Engineer: What surface does this nanobody cover on its target, a bacterial thioesterase-like protein?

Target: MPLVHNSRVQPEWIDYNGHMSEAFYVLIFGHATDAFLDAIGLDAETRSQAKVSAYTVEAHIRYVREVQEGEAVEVQTQLVGHDAKRAHLFHTMARAADGTVVATEEILVLHVDTQAGGTAPFQPVAANALEQLQKRHDRLPRPQDVARAITMPSRSVTG

Starting nanobody: QVQLQESGGGLVQPGGSLRLSCAASGRISSRYSASWFRQAPGKEREFVAVASGIGSTTFYADSVQGRFTVSRDDAKNTVYLQMNSLKPEDTAVYYCAILDDDYRGDDKQYWGQGTQVTVSS

Backbone model:
Amino acid sequence: MPLVHNSRVQPEWIDYNGHMSEAFYVLIFGHATDAFLDAIGLDAETRSQAKVSAYTVEAHIRYVREVQEGEAVEVQTQLVGHDAKRAHLFHTMARAADGTVVATEEILVLHVDTQAGGTAPFQPVAANALEQLQKRHDRLPRPQDVARAITMPSRSVTG
Amino acid sequence: QVQLQESGGGLVQPGGSLRLSCAASGRISSRYSASWFRQAPGKEREFVAVASGIGSTTFYADSVQGRFTVSRDDAKNTVYLQMNSLKPEDTAVYYCAILDDDYRGDDKQYWGQGTQVTVSS
């Protein structure tokens, strides 16, 4: 029911410790955002022809676990909310083998008119796709970490 | 300390349904992940399904996709596995596992004792 994007950790994404570098988590999430745009009818060709763009204006990433070379990962994307010109997404990356969550990314996407400059409402096809996706995703549990701020953990009290 | 108690296993005919429950006692964060694993005699334990608190996502092994549904009731600290369209190859001991993730990377994992599911042929 959420949108799904699959990826596999490439050798080029690995640091000297044998684990995927943090930058490539962001790359995979970027591909998942592109898959979301494709799903609502805003693929690269459509954006170019219509002189519009969809721009990530805020992102919050949590790195939960390492992944190794060759591992398959799945990103599940939930549309948390939207309005006439914005989409609020929550991406969850998990190992494909057992669904263990390895990272999350919460983003705000802004629709812009690149010819006129400035923000603009989604075109009718994309706006309708967002409404239909929102109806489906409203049936999903809200991600617990939506709008979570970075804080220092509380010191544990142990007996 | 977290203790897990599974229930709902039993004998069922092929095509039947069972609902497993896993009740957790003790303190766990709302961001815990709850997994089901299974082990048939002479085989390695295999992943079945997970309901993750982080992202509020579910994930299924290919062999059970579309037949099994995992869910959580955080108010009751209970996790469920609804098993439909059961097949003889689903016969196994089913284990509940909870991964209680904290921000310090000090993950703690707890296991239940298992409940037998037998799908008669």
């Amino acid at each position: 029911m959420p949108l799904v994007h699959n990826s596999r950790v490439q050798p080029e994404w690995i640091d000297y410790n044998g684990h995927m570098s943090e930058a490539f988590y962001v790359l995979i999430f970027g591909h998942a955002t592109d898959a979301f745009l494709d799903a609502i009818g805003l693929d690269a060709e459509t954006r170019s022809q219509a002189k519009v763009s969809a721009y990530t204006v805020e992102a919050h990433i949590r790195y939960v676990r390492e992944v190794q070379e060759g591992e398959a990962v799945e990103v599940q994307t939930q549309l948390v909310g939207h309005d006439a010109k914005r989409a609020h997404l929550f991406h969850t990356m998990a190992r494909a083998a057992d669904g263990t969550v390895v990272a999350t990314e919460e983003i705000l996407v802004l629709h812009v008119d690149t010819q006129a400059g400035g923000t603009a409402p989604f075109q009718p096809v994309a706006a309708n796709a967002l409404e239909q996706l929102q109806k489906r995703h409203d049936r999903l549990p809200r991600p617990q970490d939506v709008a979570r701020a970075i804080t220092m953990p509380s010191r544990s009290v142990t007996g | 300390q977290v203790q897990l108690q599974e229930s709902g296993g039993g004998l069922v005919q092929p095509g039947g349904s069972l609902r497993l429950s896993c009740a957790a006692s003790g303190r766990i964060s709302s961001r815990y992940s709850a997994s089901w694993f299974r082990q048939a005699p002479g085989k390695e334990r295999e992943f079945v399904a997970v309901a993750s608190g982080i992202g509020s996502t579910t994930f299924y092994a290919d062999s059970v996709q579309g037949r099994f549904t995992v869910s959580r009731d955080d108010a009751k600290n209970t996790v469920y596995l609804q098993m439909n369209s059961l097949k003889p190859e689903d016969t196994a001991v089913y284990y509940c596992a909870i991964l209680d993730d904290d921000y310090r990377g000090d993950d703690k994992q707890y296991w239940g004792q298992g409940t037998q599911v037998t799908v008669s042929s």

Analyst: It covers several strands and the neighbouring loops, including a stretch near the target's C-terminus, mainly using CDR2 and CDR3. Numbering runs sequentially along each chain, without an antibody scheme. Every structure and effect on binding here is computed, not measured.

Engineer: So if I introduce D107S in CDR3, does predicted binding go down?

Analyst: Yes, it drops. D107 forms a salt bridge with the target's R65, and with serine the binder has no reliable modelled placement. A short, neutral side chain probably cannot replace that charge pairing, so D107 stays.

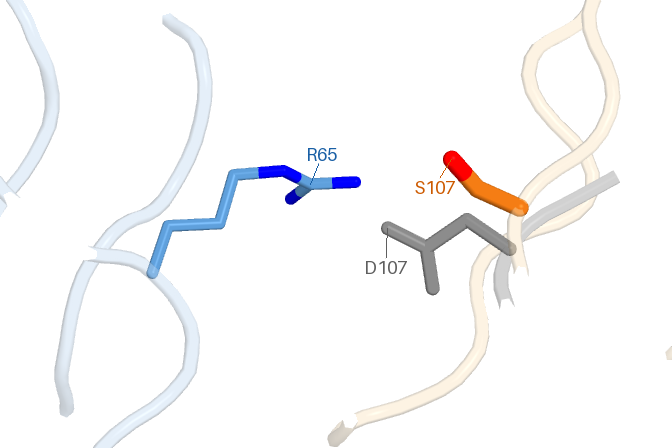
D107S beside the target's R65, with the old side chain gray, the new one orange and target residues blue. Here and below, any dashes link polar atoms that lie close in one sampled model; a bond that most other predictions lack is treated as absent in the text.

Engineer: Is the S52T variant, in CDR2, predicted to bind worse than the best design so far?

Analyst: No, it's better. S52 only grazes the target's G99 and V101, whereas threonine rests against V101, plausibly through its extra methyl group. Framework residues F37 and F47 also gain contacts along the target's A97 to G99 loop, though a few others fade. S52T is carried forward.

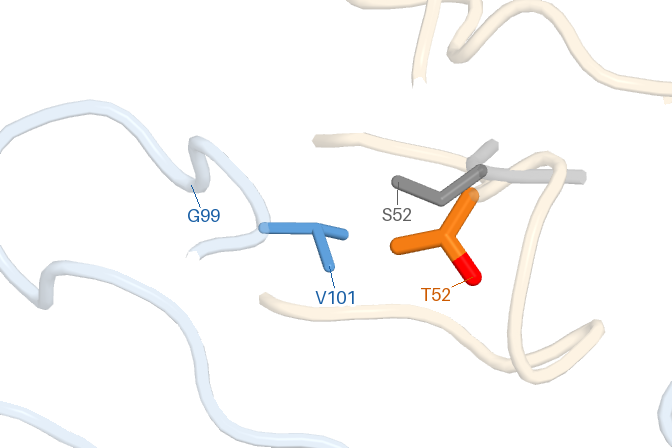
S52T with the target's G99 and V101.

Engineer: Does S56H, also in CDR2, gain or lose predicted affinity?

Analyst: It loses a great deal. S56 lies against the target's P141 and hydrogen-bonds to the backbone of R142. With histidine, no dependable pose emerges. The ring may be too bulky so near the target's main chain.

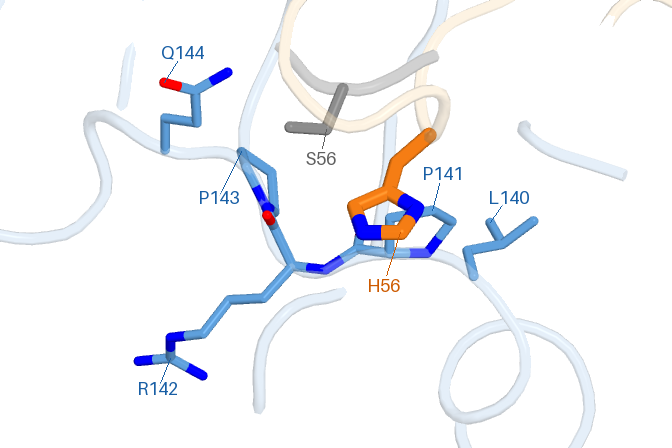
S56H overlaid on the earlier design's pose, with target residues L140 to Q144.

Engineer: How would you categorise S56K: affinity-enhancing, affinity-reducing or affinity-neutral?

Analyst: Strongly affinity-reducing in the prediction, again without a trustworthy pose. Lysine is flexible, but it is long and cannot mimic serine's short reach to the target's R142 backbone. Both replacements suggest a site with little room, and S56 stays.

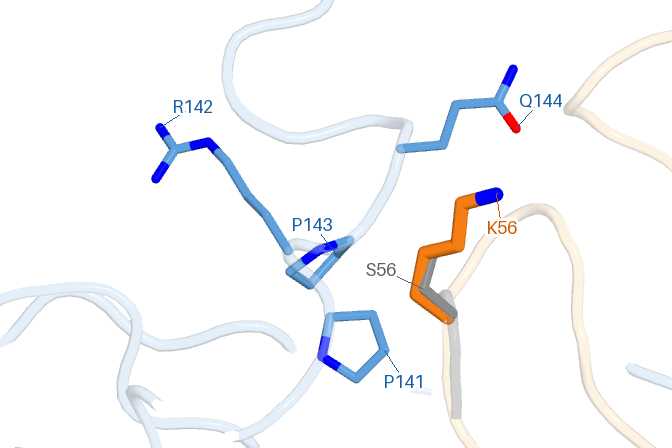
S56K with target residues P141 to Q144.

Engineer: If I introduce T57A next door, does predicted binding fall?

Analyst: No, it goes up. T57 hydrogen-bonds to the target's Q76 and touches T92, while alanine keeps only the T92 contact. Elsewhere, the binder's R31 loses its proximity to the target's R62 and R148, along with a salt bridge to D145. Less repulsion might help, but the contacts don't clearly explain the gain. T57A is kept.

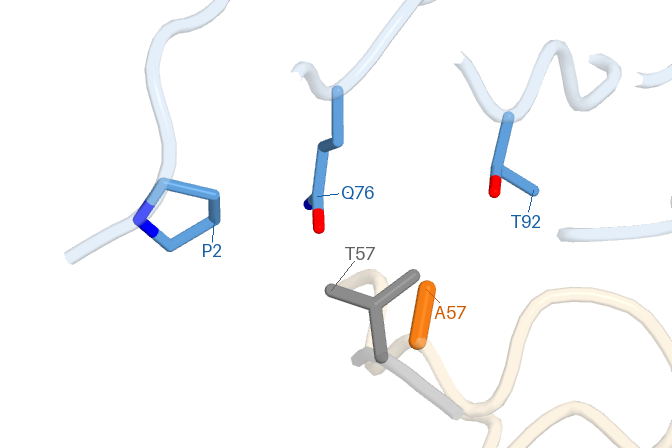
T57A with the target's P2, Q76 and T92.

Engineer: Is G55K expected to bind worse than the best design so far?

Analyst: Yes, far worse. G55 sits in CDR2, brushing the target's F90, T92, P143 and D145, and the lysine variant cannot be placed with any certainty. Glycine's light contacts may conceal a space too tight for a long side chain, or a turn that needs its backbone freedom.

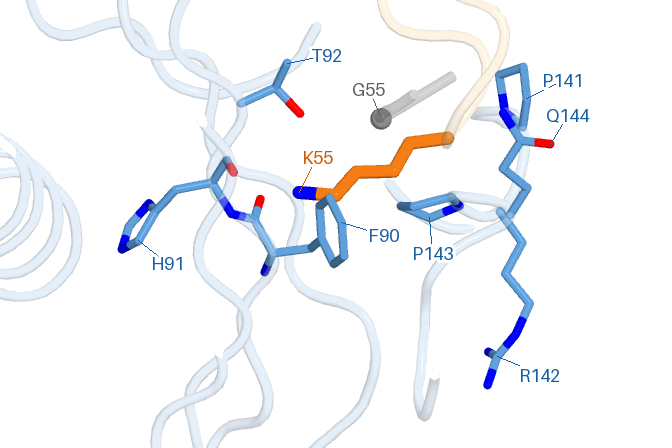
G55K overlaid on the earlier design's pose, with target residues F90 to T92 and P141 to Q144.

Engineer: Does T58N gain or lose modelled affinity?

Analyst: Neither; it is about the same. Both residues hydrogen-bond to the target's Q76 through their backbone, which probably explains the tolerance. New links to the target's R142 and R148 elsewhere bring no clear benefit, so T58 remains.

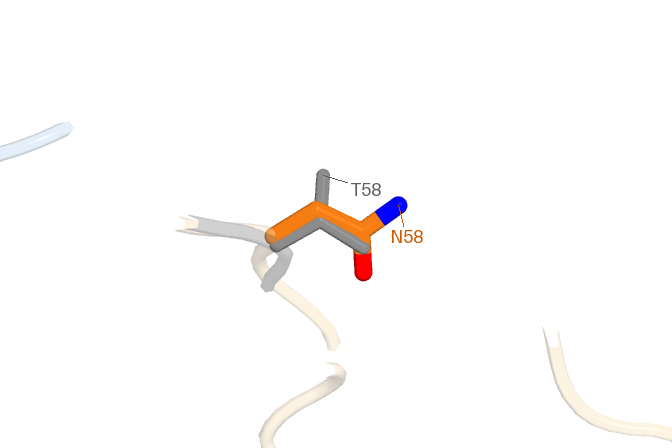
T58N, with no target residue close enough to be drawn.

Engineer: Which category does D102P, in CDR3, fall into?

Analyst: Affinity-enhancing, as predicted. D102 has no lasting contact with the target, but proline settles against its V64 and R65. The ring offers a nonpolar surface and may also stiffen the loop. The binder's I54 picks up V64 too, while its D101 loses a salt bridge to R65. D102P joins the design.

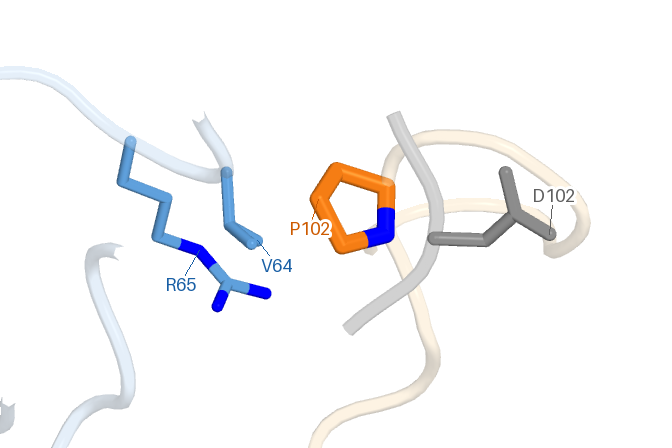
D102P with the target's V64 and R65.

Engineer: With R27Q in CDR1, does predicted binding go down?

Analyst: No, it holds steady. Neither arginine nor glutamine engages the target consistently. The binder's D101 gains a salt bridge to the target's R62 and CDR2 loses some hydrogen bonds, with no clear net effect. R27 stays.

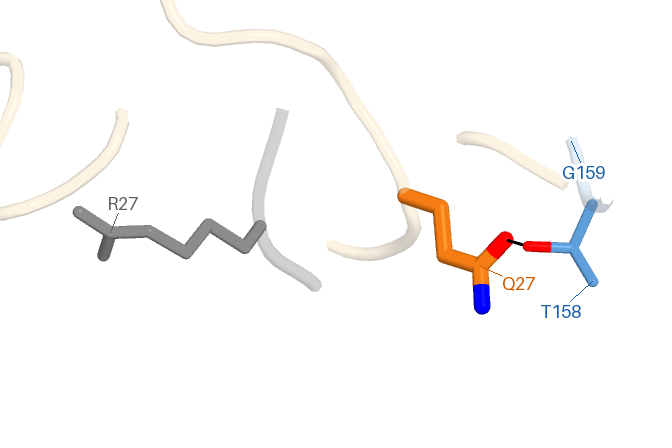
R27Q with the target's T158 and G159, the old binder overlaid on the new pose.

Engineer: Is I54Y, in CDR2, a worse predicted binder than the best design so far?

Analyst: Yes, much worse. I54 nestles against the target's V64 and V101. Tyrosine keeps both and reaches T104 as well, but the backbones of the binder's S30 and G53 lose their hydrogen bonds to the target's Q144. The larger ring may prop the loops out of position, so more contact need not mean a better fit.

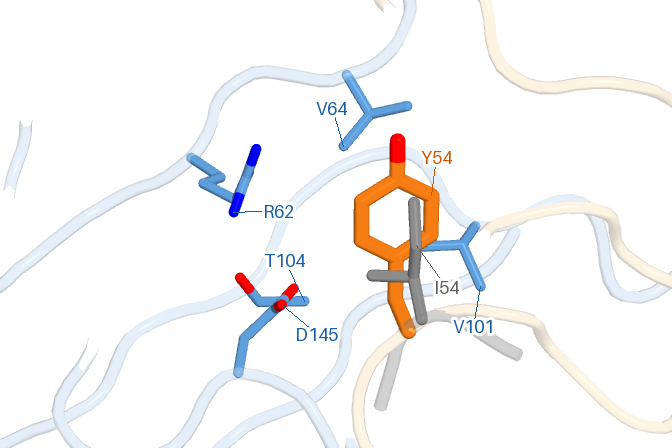
I54Y with the target's R62, V64, V101, T104 and D145.

Engineer: Do S30L in CDR1 and L99F in CDR3 together gain or lose predicted affinity?

Analyst: They lose heavily. Leucine at 30 preserves the backbone hydrogen bond to the target's Q144. L99 leans on the target's R65, whereas phenylalanine finds no steady partner, and the binder's P102 also lets go of R65. Weaker packing there is a plausible cause, but neither replacement is tested alone.

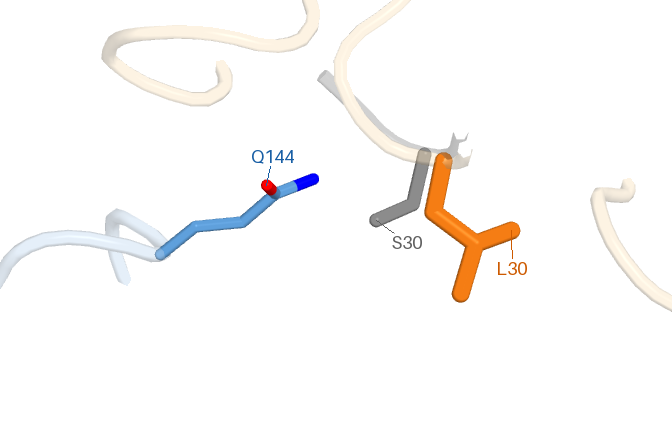
S30L with the target's Q144.

Engineer: How would you categorise R27G?

Analyst: Affinity-neutral in the prediction. Glycine, like arginine, makes no persistent target contact. The salt bridge from the binder's D101 to the target's R62 appears again, but even removing this whole side chain changes little, and the replacement is not kept.

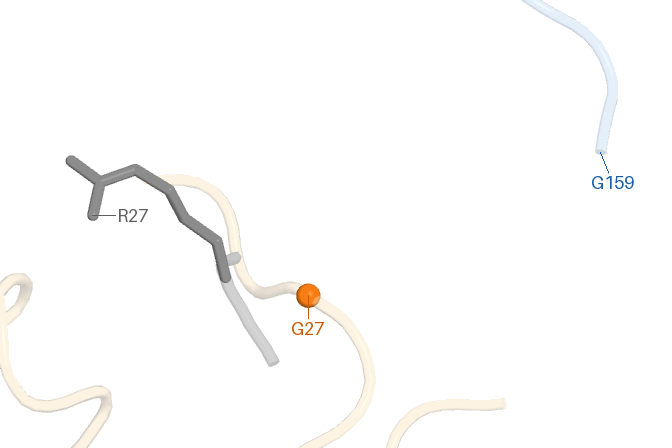
R27G with the target's G159.

Engineer: And if I introduce R27Y, does predicted binding drop?

Analyst: No, it is roughly unchanged, and R27 remains. Tyrosine also stays clear of the target, although the binder's S56 gains a hydrogen bond to the target's Q144 backbone. Charged, polar, tiny and aromatic residues all fare alike, suggesting that position 27 lies outside the working interface.

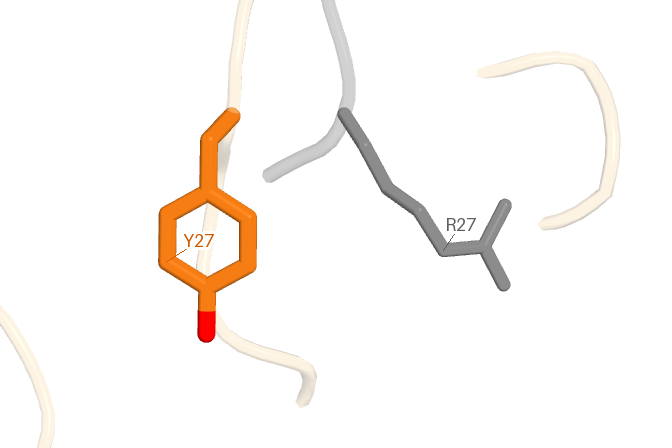
R27Y, the old binder overlaid on the new pose, with no target residue close enough to be drawn.

Engineer: Is the variant with G53L and F59P, both in CDR2, expected to bind worse?

Analyst: Yes, far worse. G53 makes a backbone hydrogen bond to the target's Q144, and F59 spreads across its E74, Q76, T92 and A94. The variant has no convincing pose. Leucine could crowd the loop, while proline removes a broad aromatic face and restricts the backbone. Either or both could be responsible.

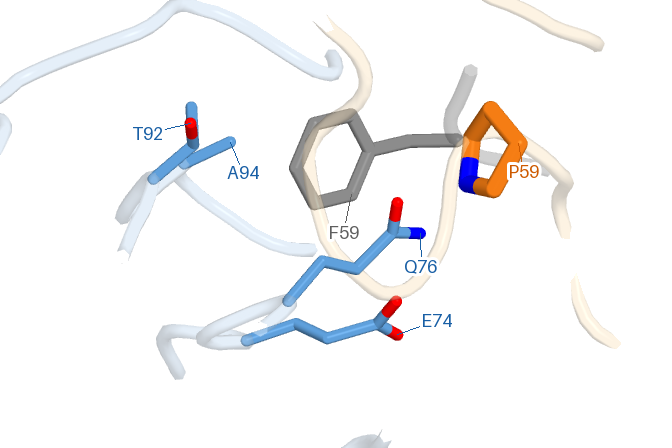
F59P overlaid on the earlier design's pose, with the target's E74, Q76, T92 and A94.

Engineer: Does pairing R31S in CDR1 with L99R in CDR3 gain or lose modelled affinity?

Analyst: It gains affinity. In the best design so far, R31 forms a salt bridge with the target's D145 but sits near its positive R62 and R148. Serine merely skims the target's Q144. Arginine at 99 keeps leucine's packing against the target's R65 despite their like charges, and the binder's D101 pairs with R62. Relieving repulsion at 31 may help, but the credit cannot be divided. Both are carried forward.

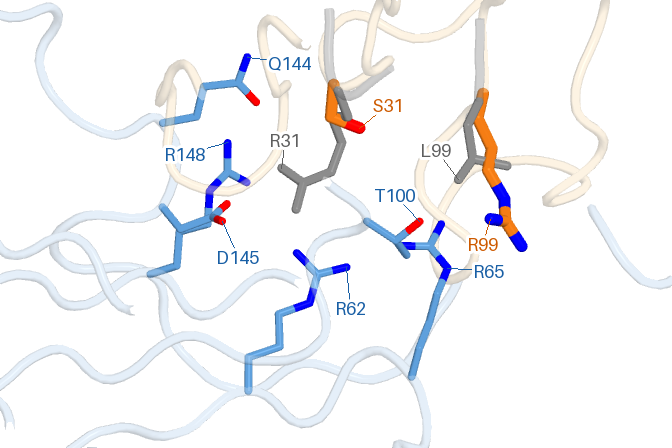
L99R and R31S with the target's R62, R65, T100, Q144, D145 and R148.

Engineer: Which category fits T58P?

Analyst: It is predicted to be strongly affinity-reducing. The backbone hydrogen bond to the target's Q76 survives, but the binder's S56 loses its bonds to the target's R142 and Q144 backbone, and I54 parts from the target's V64. Since asparagine is tolerated here, proline's constrained backbone probably distorts CDR2.

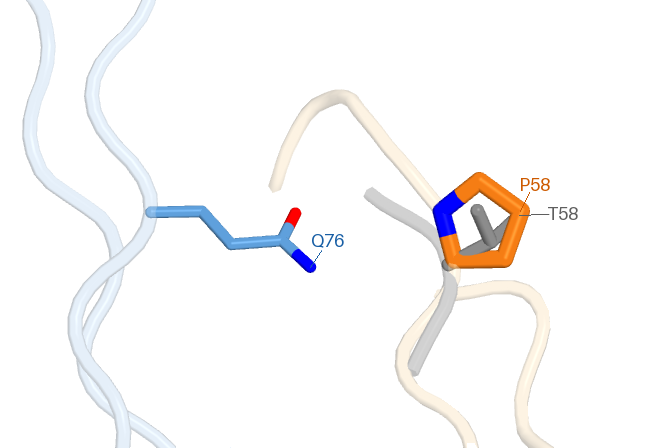
T58P with the target's Q76.

Engineer: If I introduce R104W in CDR3, does predicted binding go down?

Analyst: Yes, it drops. R104 lies near the target's R62 and R148, and tryptophan trades that like-charge proximity for contact with the target's P153. That looks favorable on paper, so the contacts don't explain the loss. R104 stays.

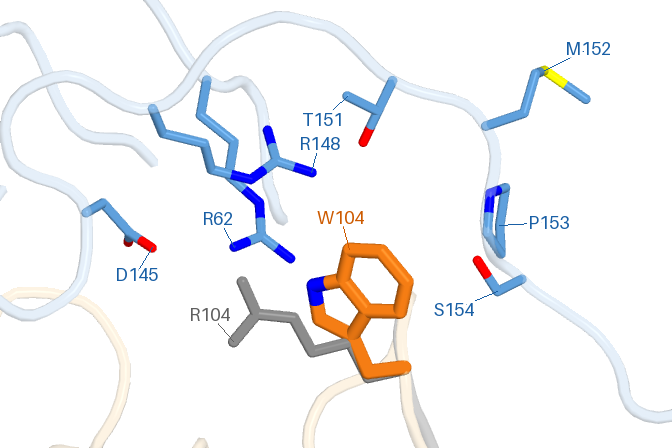
R104W with the target's R62, D145, R148 and T151 to S154.

Engineer: Is D107S, now made in the best design so far, predicted to bind worse?

Analyst: Yes, far worse. The salt bridge with the target's R65 dwindles to a faint touch and the binder shifts. Its R99 no longer rests on R65, and its D101 loses the target's R62. The result in both backgrounds suggests that D107 anchors CDR3.

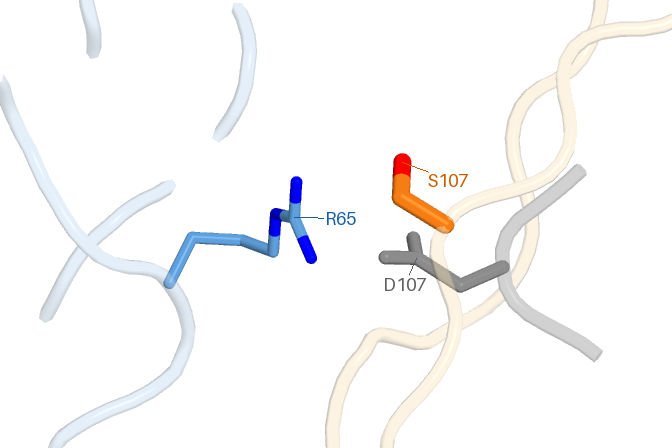
D107S with the target's R65, the old binder overlaid on the new pose.

Engineer: Which design comes out best overall?

Analyst: The one carrying R31S, S52T, T57A, L99R and D102P. It is predicted to bind far better than the start, with a confidently modelled interface.

Final nanobody: QVQLQESGGGLVQPGGSLRLSCAASGRISSSYSASWFRQAPGKEREFVAVATGIGSATFYADSVQGRFTVSRDDAKNTVYLQMNSLKPEDTAVYYCAIRDDPYRGDDKQYWGQGTQVTVSS

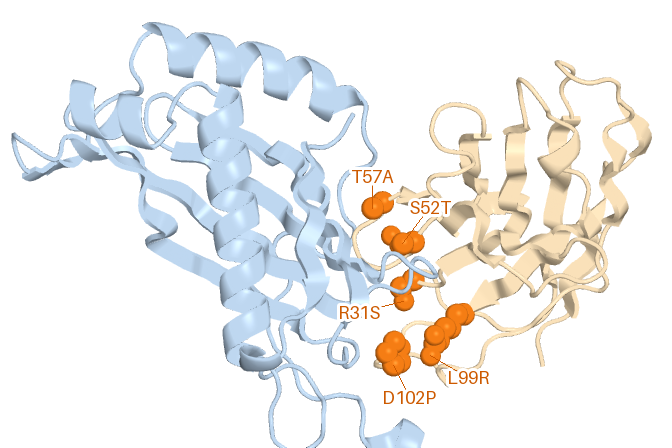
The final complex, with the target pale blue, the binder pale orange and side chains that differ from the start as orange spheres.

Engineer: What does this target want from a binder?

Analyst: The predictions favor acidic partners for its arginines, above all the binder's D107 facing the target's R65, with D101 also meeting R62. They favor compact nonpolar surfaces on the target's valines: T52 against V101, P102 against V64, and I54 against both. The binder's aromatic F59 covers the strands around the target's T92, while F37 and F47 meet the loop around D98.

CDR2 fares best with small residues: glycine at 55, alanine at 57, and serine at 56, hydrogen-bonded to the target's R142 and Q144 backbone. Serine at 31 and arginine at 99 are favored as a pair, and position 27 accepts every side chain tried.

The predictions argue against bulk at 54 to 56, proline at 58, tryptophan at 104 and losing the acid at 107, and against the combinations S30L with L99F and G53L with F59P.